Biochemist: Which surface of the target, a germin-like protein from vascular plants, does this minibinder cover?

The target is: MNITGDFFTYTGFRAAMNMTMPMPPPALQNFTVTKATMMEFPALNGQSVSYAMLKFPSESVNPPHTHPRAAELLLVLNGTLCVGFIDTAGKLYTQDLEEGDMFVFPKGLVHYQYNPGQSPAVALSSFGSAAAGTVSVPVTVFGTGIDDAVLAKSFKTDVPTVQKLKLALTPPPKK

The starting binder is: DEELFEEFYREYGSLDEDDVREIIRKGRELYREHPELFKDESDVRSTMERALAFRLNWDNYYV

Predicted structure:
Amino acid sequence: MNITGDFFTYTGFRAAMNMTMPMPPPALQNFTVTKATMMEFPALNGQSVSYAMLKFPSESVNPPHTHPRAAELLLVLNGTLCVGFIDTAGKLYTQDLEEGDMFVFPKGLVHYQYNPGQSPAVALSSFGSAAAGTVSVPVTVFGTGIDDAVLAKSFKTDVPTVQKLKLALTPPPKK
Amino acid sequence: DEELFEEFYREYGSLDEDDVREIIRKGRELYREHPELFKDESDVRSTMERALAFRLNWDNYYV
């Protein structure tokens, strides 16, 4: 085994850094993430840091989610972005970020990012873990098989309304 | 509803055929059993399209 600088190098962000490329067709545009965690970049194992590059087409959202093992520090590289998180007392903190602005999402708290503008936005997020994890709130709640009755009672609504949400938020079967 | 399947598959054909048919079946069934959840048939179609778009873009999200 010959370990060189290549082992400590991640090049997967090169295509993502091309901010002059045309956006995908609007009908298929969605928020995307390119991760550089220990899974993609093994040299990060044990180093307590990682990055993700986030791209937001016009009107796209990274829906409410958590990172259970790390805080996230987000830097807007291009465009503008609306962000927020909810603390343990239920208070919502929001901000409209411009290019060059930073925002911190405290560890484990529910948060989101949204591009309400007509131009794409790009952000770089750093995490205090090589494997921060991600738990999507809409998918976890509606896409994992929790009983309809439990969800209907939890959301103070009826079973058919829950079934409509599940229809839209169930991921494809794995294998 | 073979006509609707062909329309959806034309745009969402990267998905498994069974996934597209499942969305159509579930959307039709929900509308039949609970028409009050939808403004009209066009609203049912839009709901199906959002479900198809979600499945198509799933791998572009984090997990």

Structural biologist: Mainly the target's C-terminal helix, from Pro160 to Leu169, and the proline-rich tail after it, along with Val139 and a stretch around Asn30. The binder's second helix and the following loop lie against that target helix, while its third helix reaches the tail and Asn30. All structures and outcomes here are computed predictions, untested by experiment. Each mutant is compared with the parent, the best binder so far.

Biochemist: Does G27N+T47P+A51V reduce binding to the target?

Structural biologist: Yes, it is predicted to reduce it greatly. All three original residues graze the target's Leu167, but the mutant has no reliable placement from which to read new contacts. Proline could disrupt the binder's third helix, though the replacements aren't separated here.

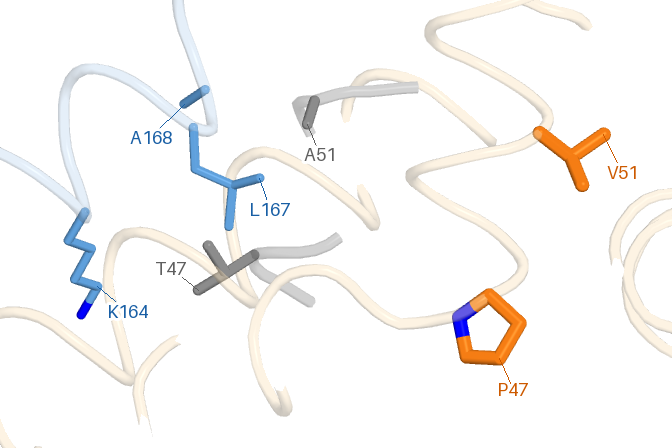
A51V and T47P, overlaid on the parent's pose near target Lys164, Leu167 and Ala168, with old side chains gray, new ones orange and target residues blue. Throughout, dashed lines are the polar contacts of just the one model drawn; only those that persist from model to model count as bonds in the text.

Biochemist: Is the I23L+L37Y+Y62T mutant worse at binding than the parent?

Structural biologist: Yes, it is predicted to be worse. The binder's loop residue Leu37 rests against target Pro160 and Lys164, with a backbone hydrogen bond to the latter. Tyrosine keeps that bond and adds one to target Asp158, but loses the packing against Lys164. Binder Leu23 settles onto target Leu167 as binder Lys26 leaves it, and binder Thr62 only brushes the target. New contacts evidently don't guarantee improvement.

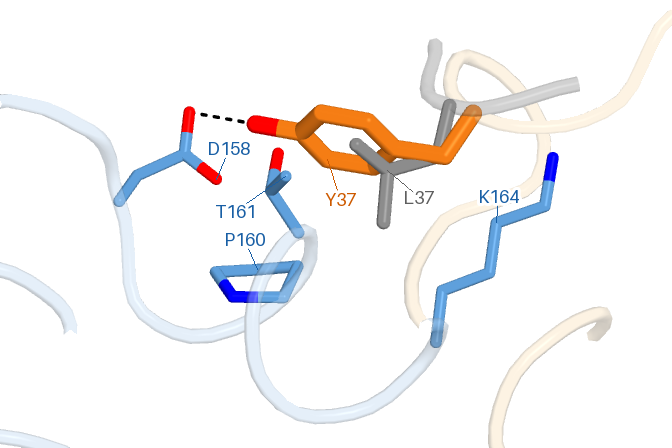
L37Y beside target Asp158, Pro160 and Lys164.

Biochemist: Does binding get worse or better with L30S+L37Y+F38Y+Y62K?

Structural biologist: Worse, most likely. Binder Leu30 covers target Gln163 and Lys164, which the small, polar serine fails to do. Binder Tyr37 now lacks the backbone bond, Tyr38 keeps the phenylalanine's contact with target Lys164, and binder Lys62 skims target Lys35. Poorer coverage of the target helix is a plausible cause.

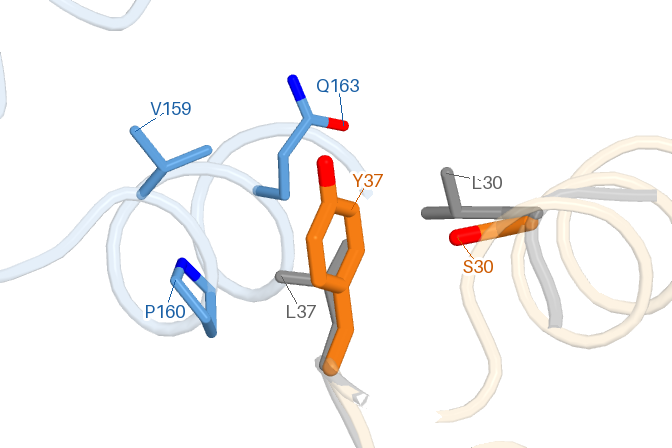
L37Y and L30S near target Pro160 and Gln163, with the old binder overlaid on the new pose.

Biochemist: Does F38V alone reduce binding?

Structural biologist: Yes, the prediction is that it does. In the binder's loop, Phe38 lies against target Lys164, whose long hydrocarbon stem can suit an aromatic ring. Valine seems too short to substitute and hardly reaches it. Binder Leu30 also loses target Gln163.

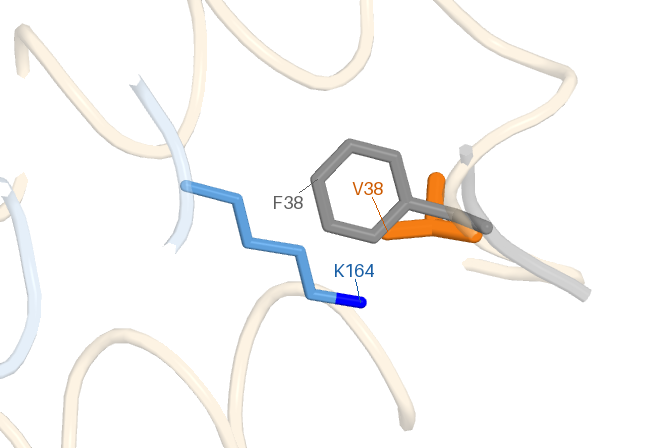
F38V beside target Lys164.

Biochemist: Is the L37R mutant worse than the parent?

Structural biologist: Yes, its predicted binding is worse. Leucine offers a nonpolar surface to target Pro160 and Lys164, whereas arginine would bring positive charge close to that lysine. That is only a guess, because the mutant can't be placed with confidence.

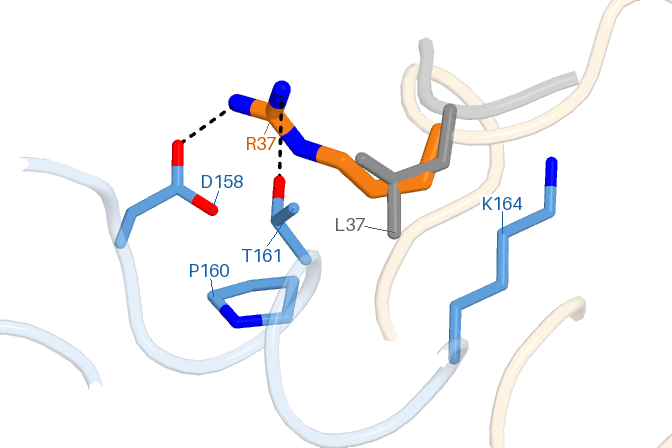
L37R near target Asp158, Pro160 and Lys164.

Biochemist: Does A51V on its own make binding worse or better?

Structural biologist: Worse, most likely. Ala51, in the binder's third helix, lightly touches target Leu167 and Ala168. Valine presses against both, but binder Lys26 loses target Leu167 and binder Asn57 loses target Asn30. I infer that the branched side chain crowds a tight spot and displaces contacts elsewhere.

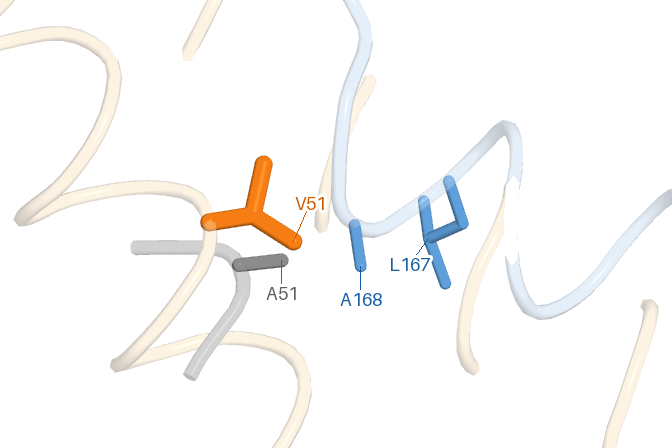
A51V beside target Leu167 and Ala168.

Biochemist: Does T47F reduce binding?

Structural biologist: No, it is predicted to increase it. Thr47, also in the binder's third helix, only grazes target Lys164 and Leu167. Phenylalanine lies across both and reaches target Ala168, apparently filling a largely nonpolar space that threonine leaves open. Binder Ile23 also meets target Leu167, and binder Arg55 gains a hydrogen bond to the backbone of target Thr170, although binder Trp58 leaves target Val139. This mutant becomes the parent.

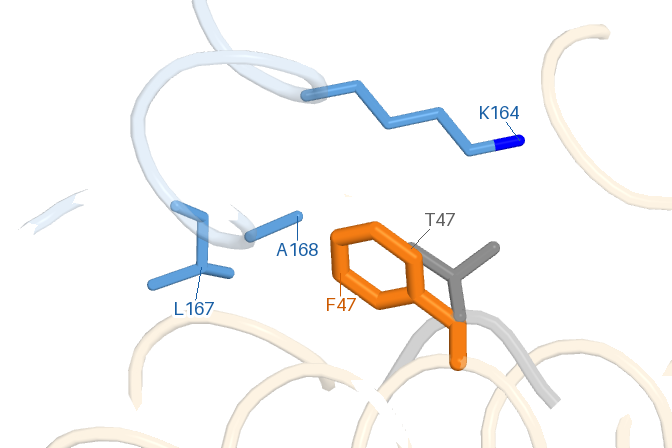
T47F beside target Lys164, Leu167 and Ala168.

Biochemist: Is the R55S mutant worse than this parent?

Structural biologist: Yes, far worse in the prediction. Serine keeps the arginine's contact with target Pro172 but loses the bond to Thr170, and binder Ile23 and Leu30 each lose a contact with the target helix. Arginine's reach probably helps secure the tail, where prolines leave few backbone groups able to donate hydrogen bonds but carbonyls can still accept them.

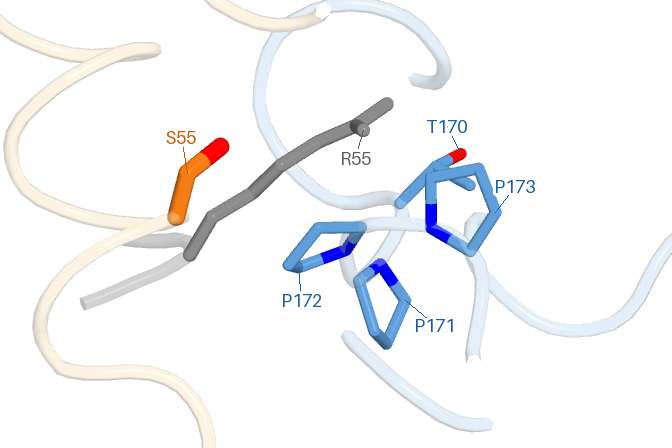
R55S beside the target's tail, Thr170 to Pro173.

Biochemist: Does binding get worse or better with Y12F+A53N+L56E+W58Y?

Structural biologist: Better, most likely. Binder Ala53 scarcely reaches target Asn30, whereas asparagine forms a hydrogen bond with it, amide to amide. Binder Tyr58 preserves tryptophan's contacts with target Pro171 and Pro172, as aromatic rings sit well against proline. Binder Phe12 and Glu56 have no lasting target contact. The new bond is an attractive explanation, but nothing isolates it. All four replacements pass into the parent.

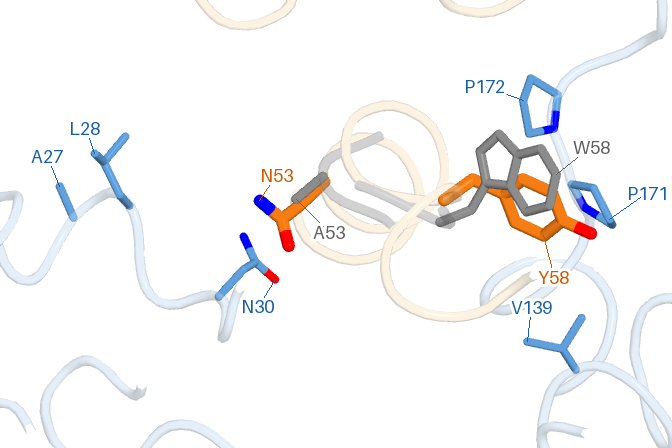
W58Y and A53N with target Asn30, Pro171 and Pro172.

Biochemist: Does G27M+N53A+E56L reduce binding?

Structural biologist: Yes, it is expected to. Binder Ala53 gives up the bond to target Asn30, and binder position 56 stays clear of the target either way. Met27, in the binder's second helix, engages target Leu167 more than glycine does, but binder Ile23 and Phe47 both lose that leucine. Crowding, the missing bond or both could be responsible.

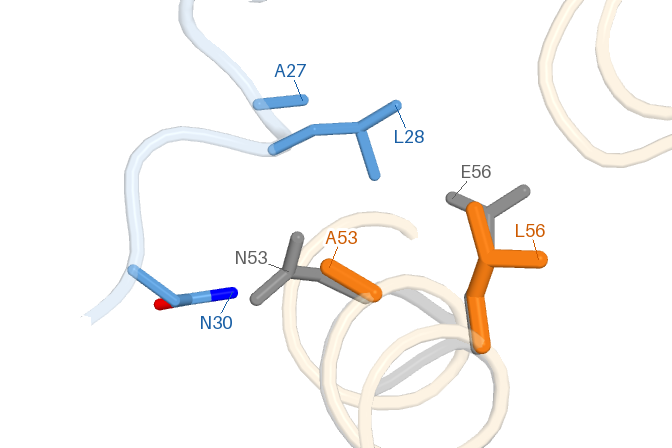
N53A and E56L near target Ala27, Leu28 and Asn30.

Biochemist: Is the K26R+H34L+L37Y+Y58A mutant worse than the parent?

Structural biologist: Yes, it is predicted to be much worse. In the parent, Lys26, His34 and Leu37 all meet the target helix, and Tyr58 meets the tail. Alanine removes the ring facing the tail's prolines, but with no dependable pose for the mutant, I can't apportion the blame.

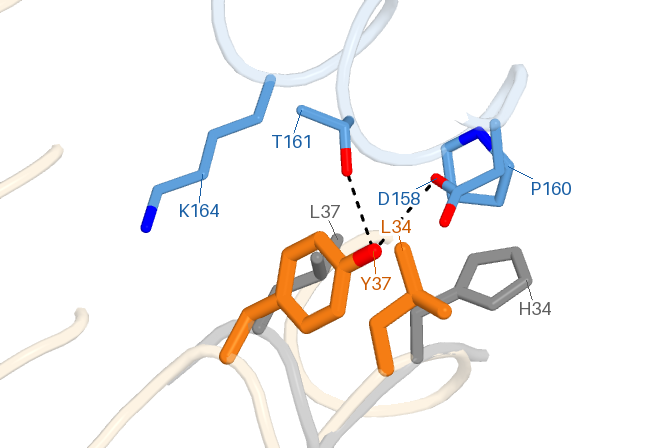
L37Y and H34L near target Asp158, Pro160 and Lys164.

Biochemist: Does F47T+N53A+Y58W make binding worse or better?

Structural biologist: Much worse, most likely. All three restore starting residues. Binder Thr47 falls back to grazing the target helix, and binder Ala53 can't bond to target Asn30. Binder Trp58 keeps the prolines and adds target Val139, which evidently doesn't compensate. This agrees with the predicted benefit of T47F alone.

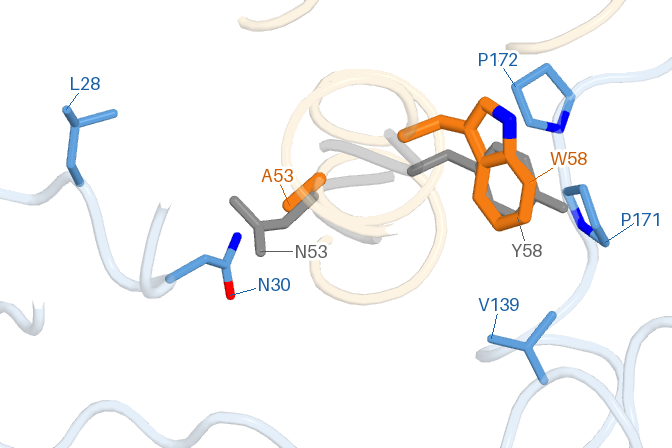
Y58W and N53A with target Asn30, Val139, Pro171 and Pro172.

Biochemist: Does G27F+F38M+V63I reduce binding?

Structural biologist: Yes, according to the prediction. Binder Phe27 takes up target Leu167, while binder Ile23 loses it and Phe47 loses both it and target Ala168. As with methionine, bulk at position 27 seems to compete with its neighbours. Binder Met38 also has only slight contact with target Lys164, and binder Ile63 loses valine's light touch around target Lys35, so the cause may be shared.

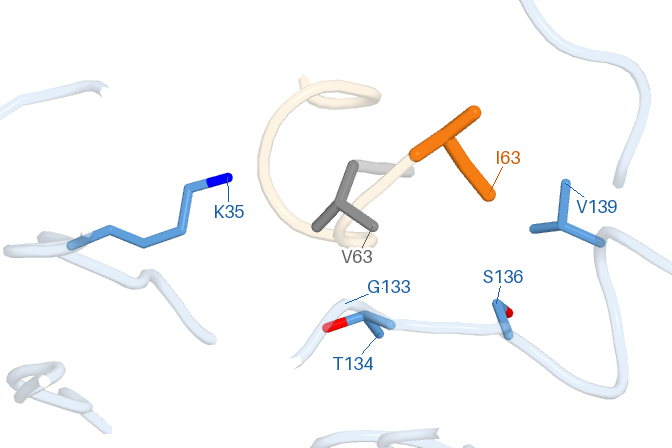
V63I near target Lys35, Gly133 and Thr134.

Biochemist: Is the D19E+G27A+Y62V mutant worse than the parent?

Structural biologist: No, it is predicted to be better. Binder Tyr62 has no persistent target contact, whereas valine nestles against target Val139, a good nonpolar match. Nearby, binder Asn60 gains contact with target Thr32 and a hydrogen bond to the backbone of target Val33. Binder Glu19 keeps aspartate's contact with target Pro173. Binder Ala27 still just grazes target Leu167 and may steady its own helix, although binder Ile23 loses that leucine. No replacement can claim the credit alone, and all three enter the parent.

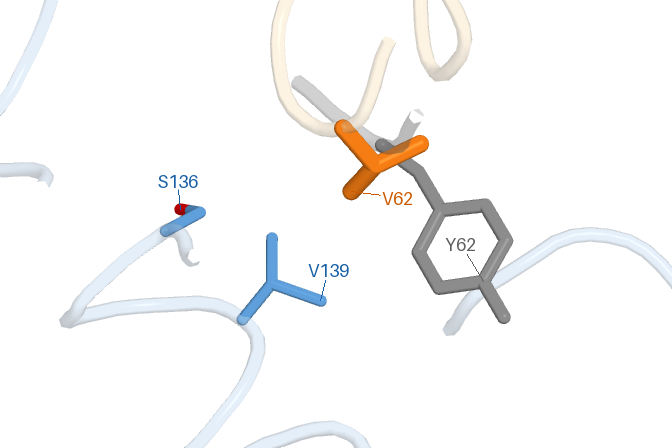
Y62V beside target Ser136 and Val139.

Biochemist: Does binding get worse or better with F47M+E49S+N53R+Y58E?

Structural biologist: Far worse, most likely. Binder Met47 keeps target Lys164 and Leu167 but misses Ala168. Binder Arg53 loses asparagine's contact with target Leu28 and its bond to Asn30, and binder Ser49 loses a faint contact with that leucine. Binder Glu58 retains only target Pro172, giving up Val139 and Pro171. Losses spread across the interface probably add up.

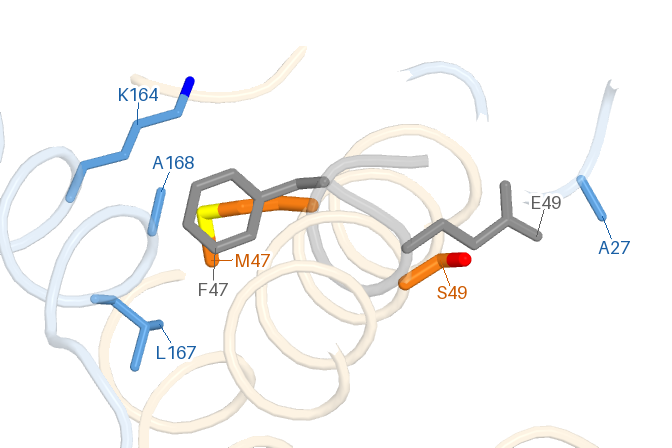
F47M and E49S with target Ala27, Lys164, Leu167 and Ala168.

Biochemist: Does H34M reduce binding?

Structural biologist: Yes, modelled binding falls. His34, in the binder's loop, sits against target Pro160. Methionine keeps that contact and adds target Asp158, while binder Ile23 and Leu37 gain contacts too, so the contacts don't explain this result.

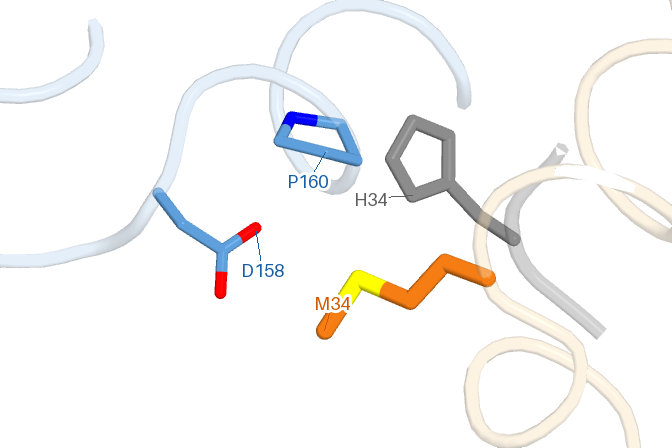
H34M beside target Asp158 and Pro160.

Biochemist: Which design is best overall?

Structural biologist: The current parent, carrying Y12F+D19E+G27A+T47F+A53N+L56E+W58Y+Y62V. It is predicted to bind far better than the starting design, and its modelled interface is a confident one.

Its sequence is: DEELFEEFYREFGSLDEDEVREIIRKARELYREHPELFKDESDVRSFMERALNFRENYDNYVV

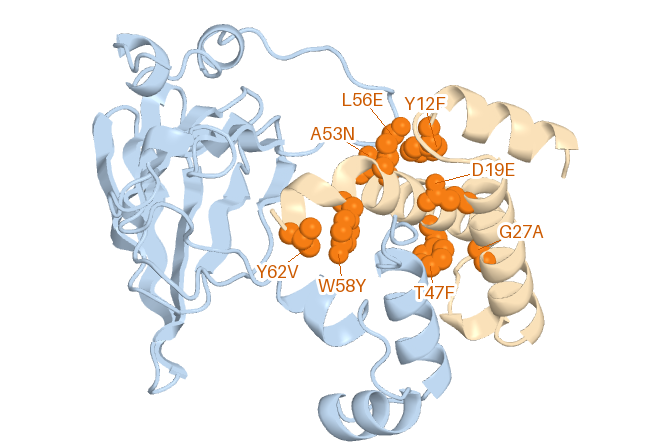
The final complex, with the target pale blue, the binder pale orange and side chains that differ from the start as orange spheres.

Biochemist: So what does this target want from a binder?

Structural biologist: The predictions favor nonpolar coverage of its helix, especially Lys164, Leu167 and Ala168. The binder's Phe47 has the clearest support, alongside Leu37 and Phe38 in its loop, with His34 over target Pro160 and Leu30 over target Gln163. Binder positions 51 and, less certainly, 27 seem best kept small.

Along the target's tail, they favor the binder's long Arg55, which in the best design lies against target Thr170 without the earlier hydrogen bond, plus the aromatic rings of binder Phe54 and Tyr58. They also favor binder Asn53 bonding to target Asn30, and a compact nonpolar residue at binder position 62 against target Val139, though these come only from combined replacements. Binder Asn60, Tyr61 and Val63 add hydrogen bonds to the target's stretch from Asn30 to Lys35.

In the binder, the predictions argue against shortening Phe38 or Arg55, putting arginine at 37 or methionine at 34, and adding bulk that gains one contact by displacing others.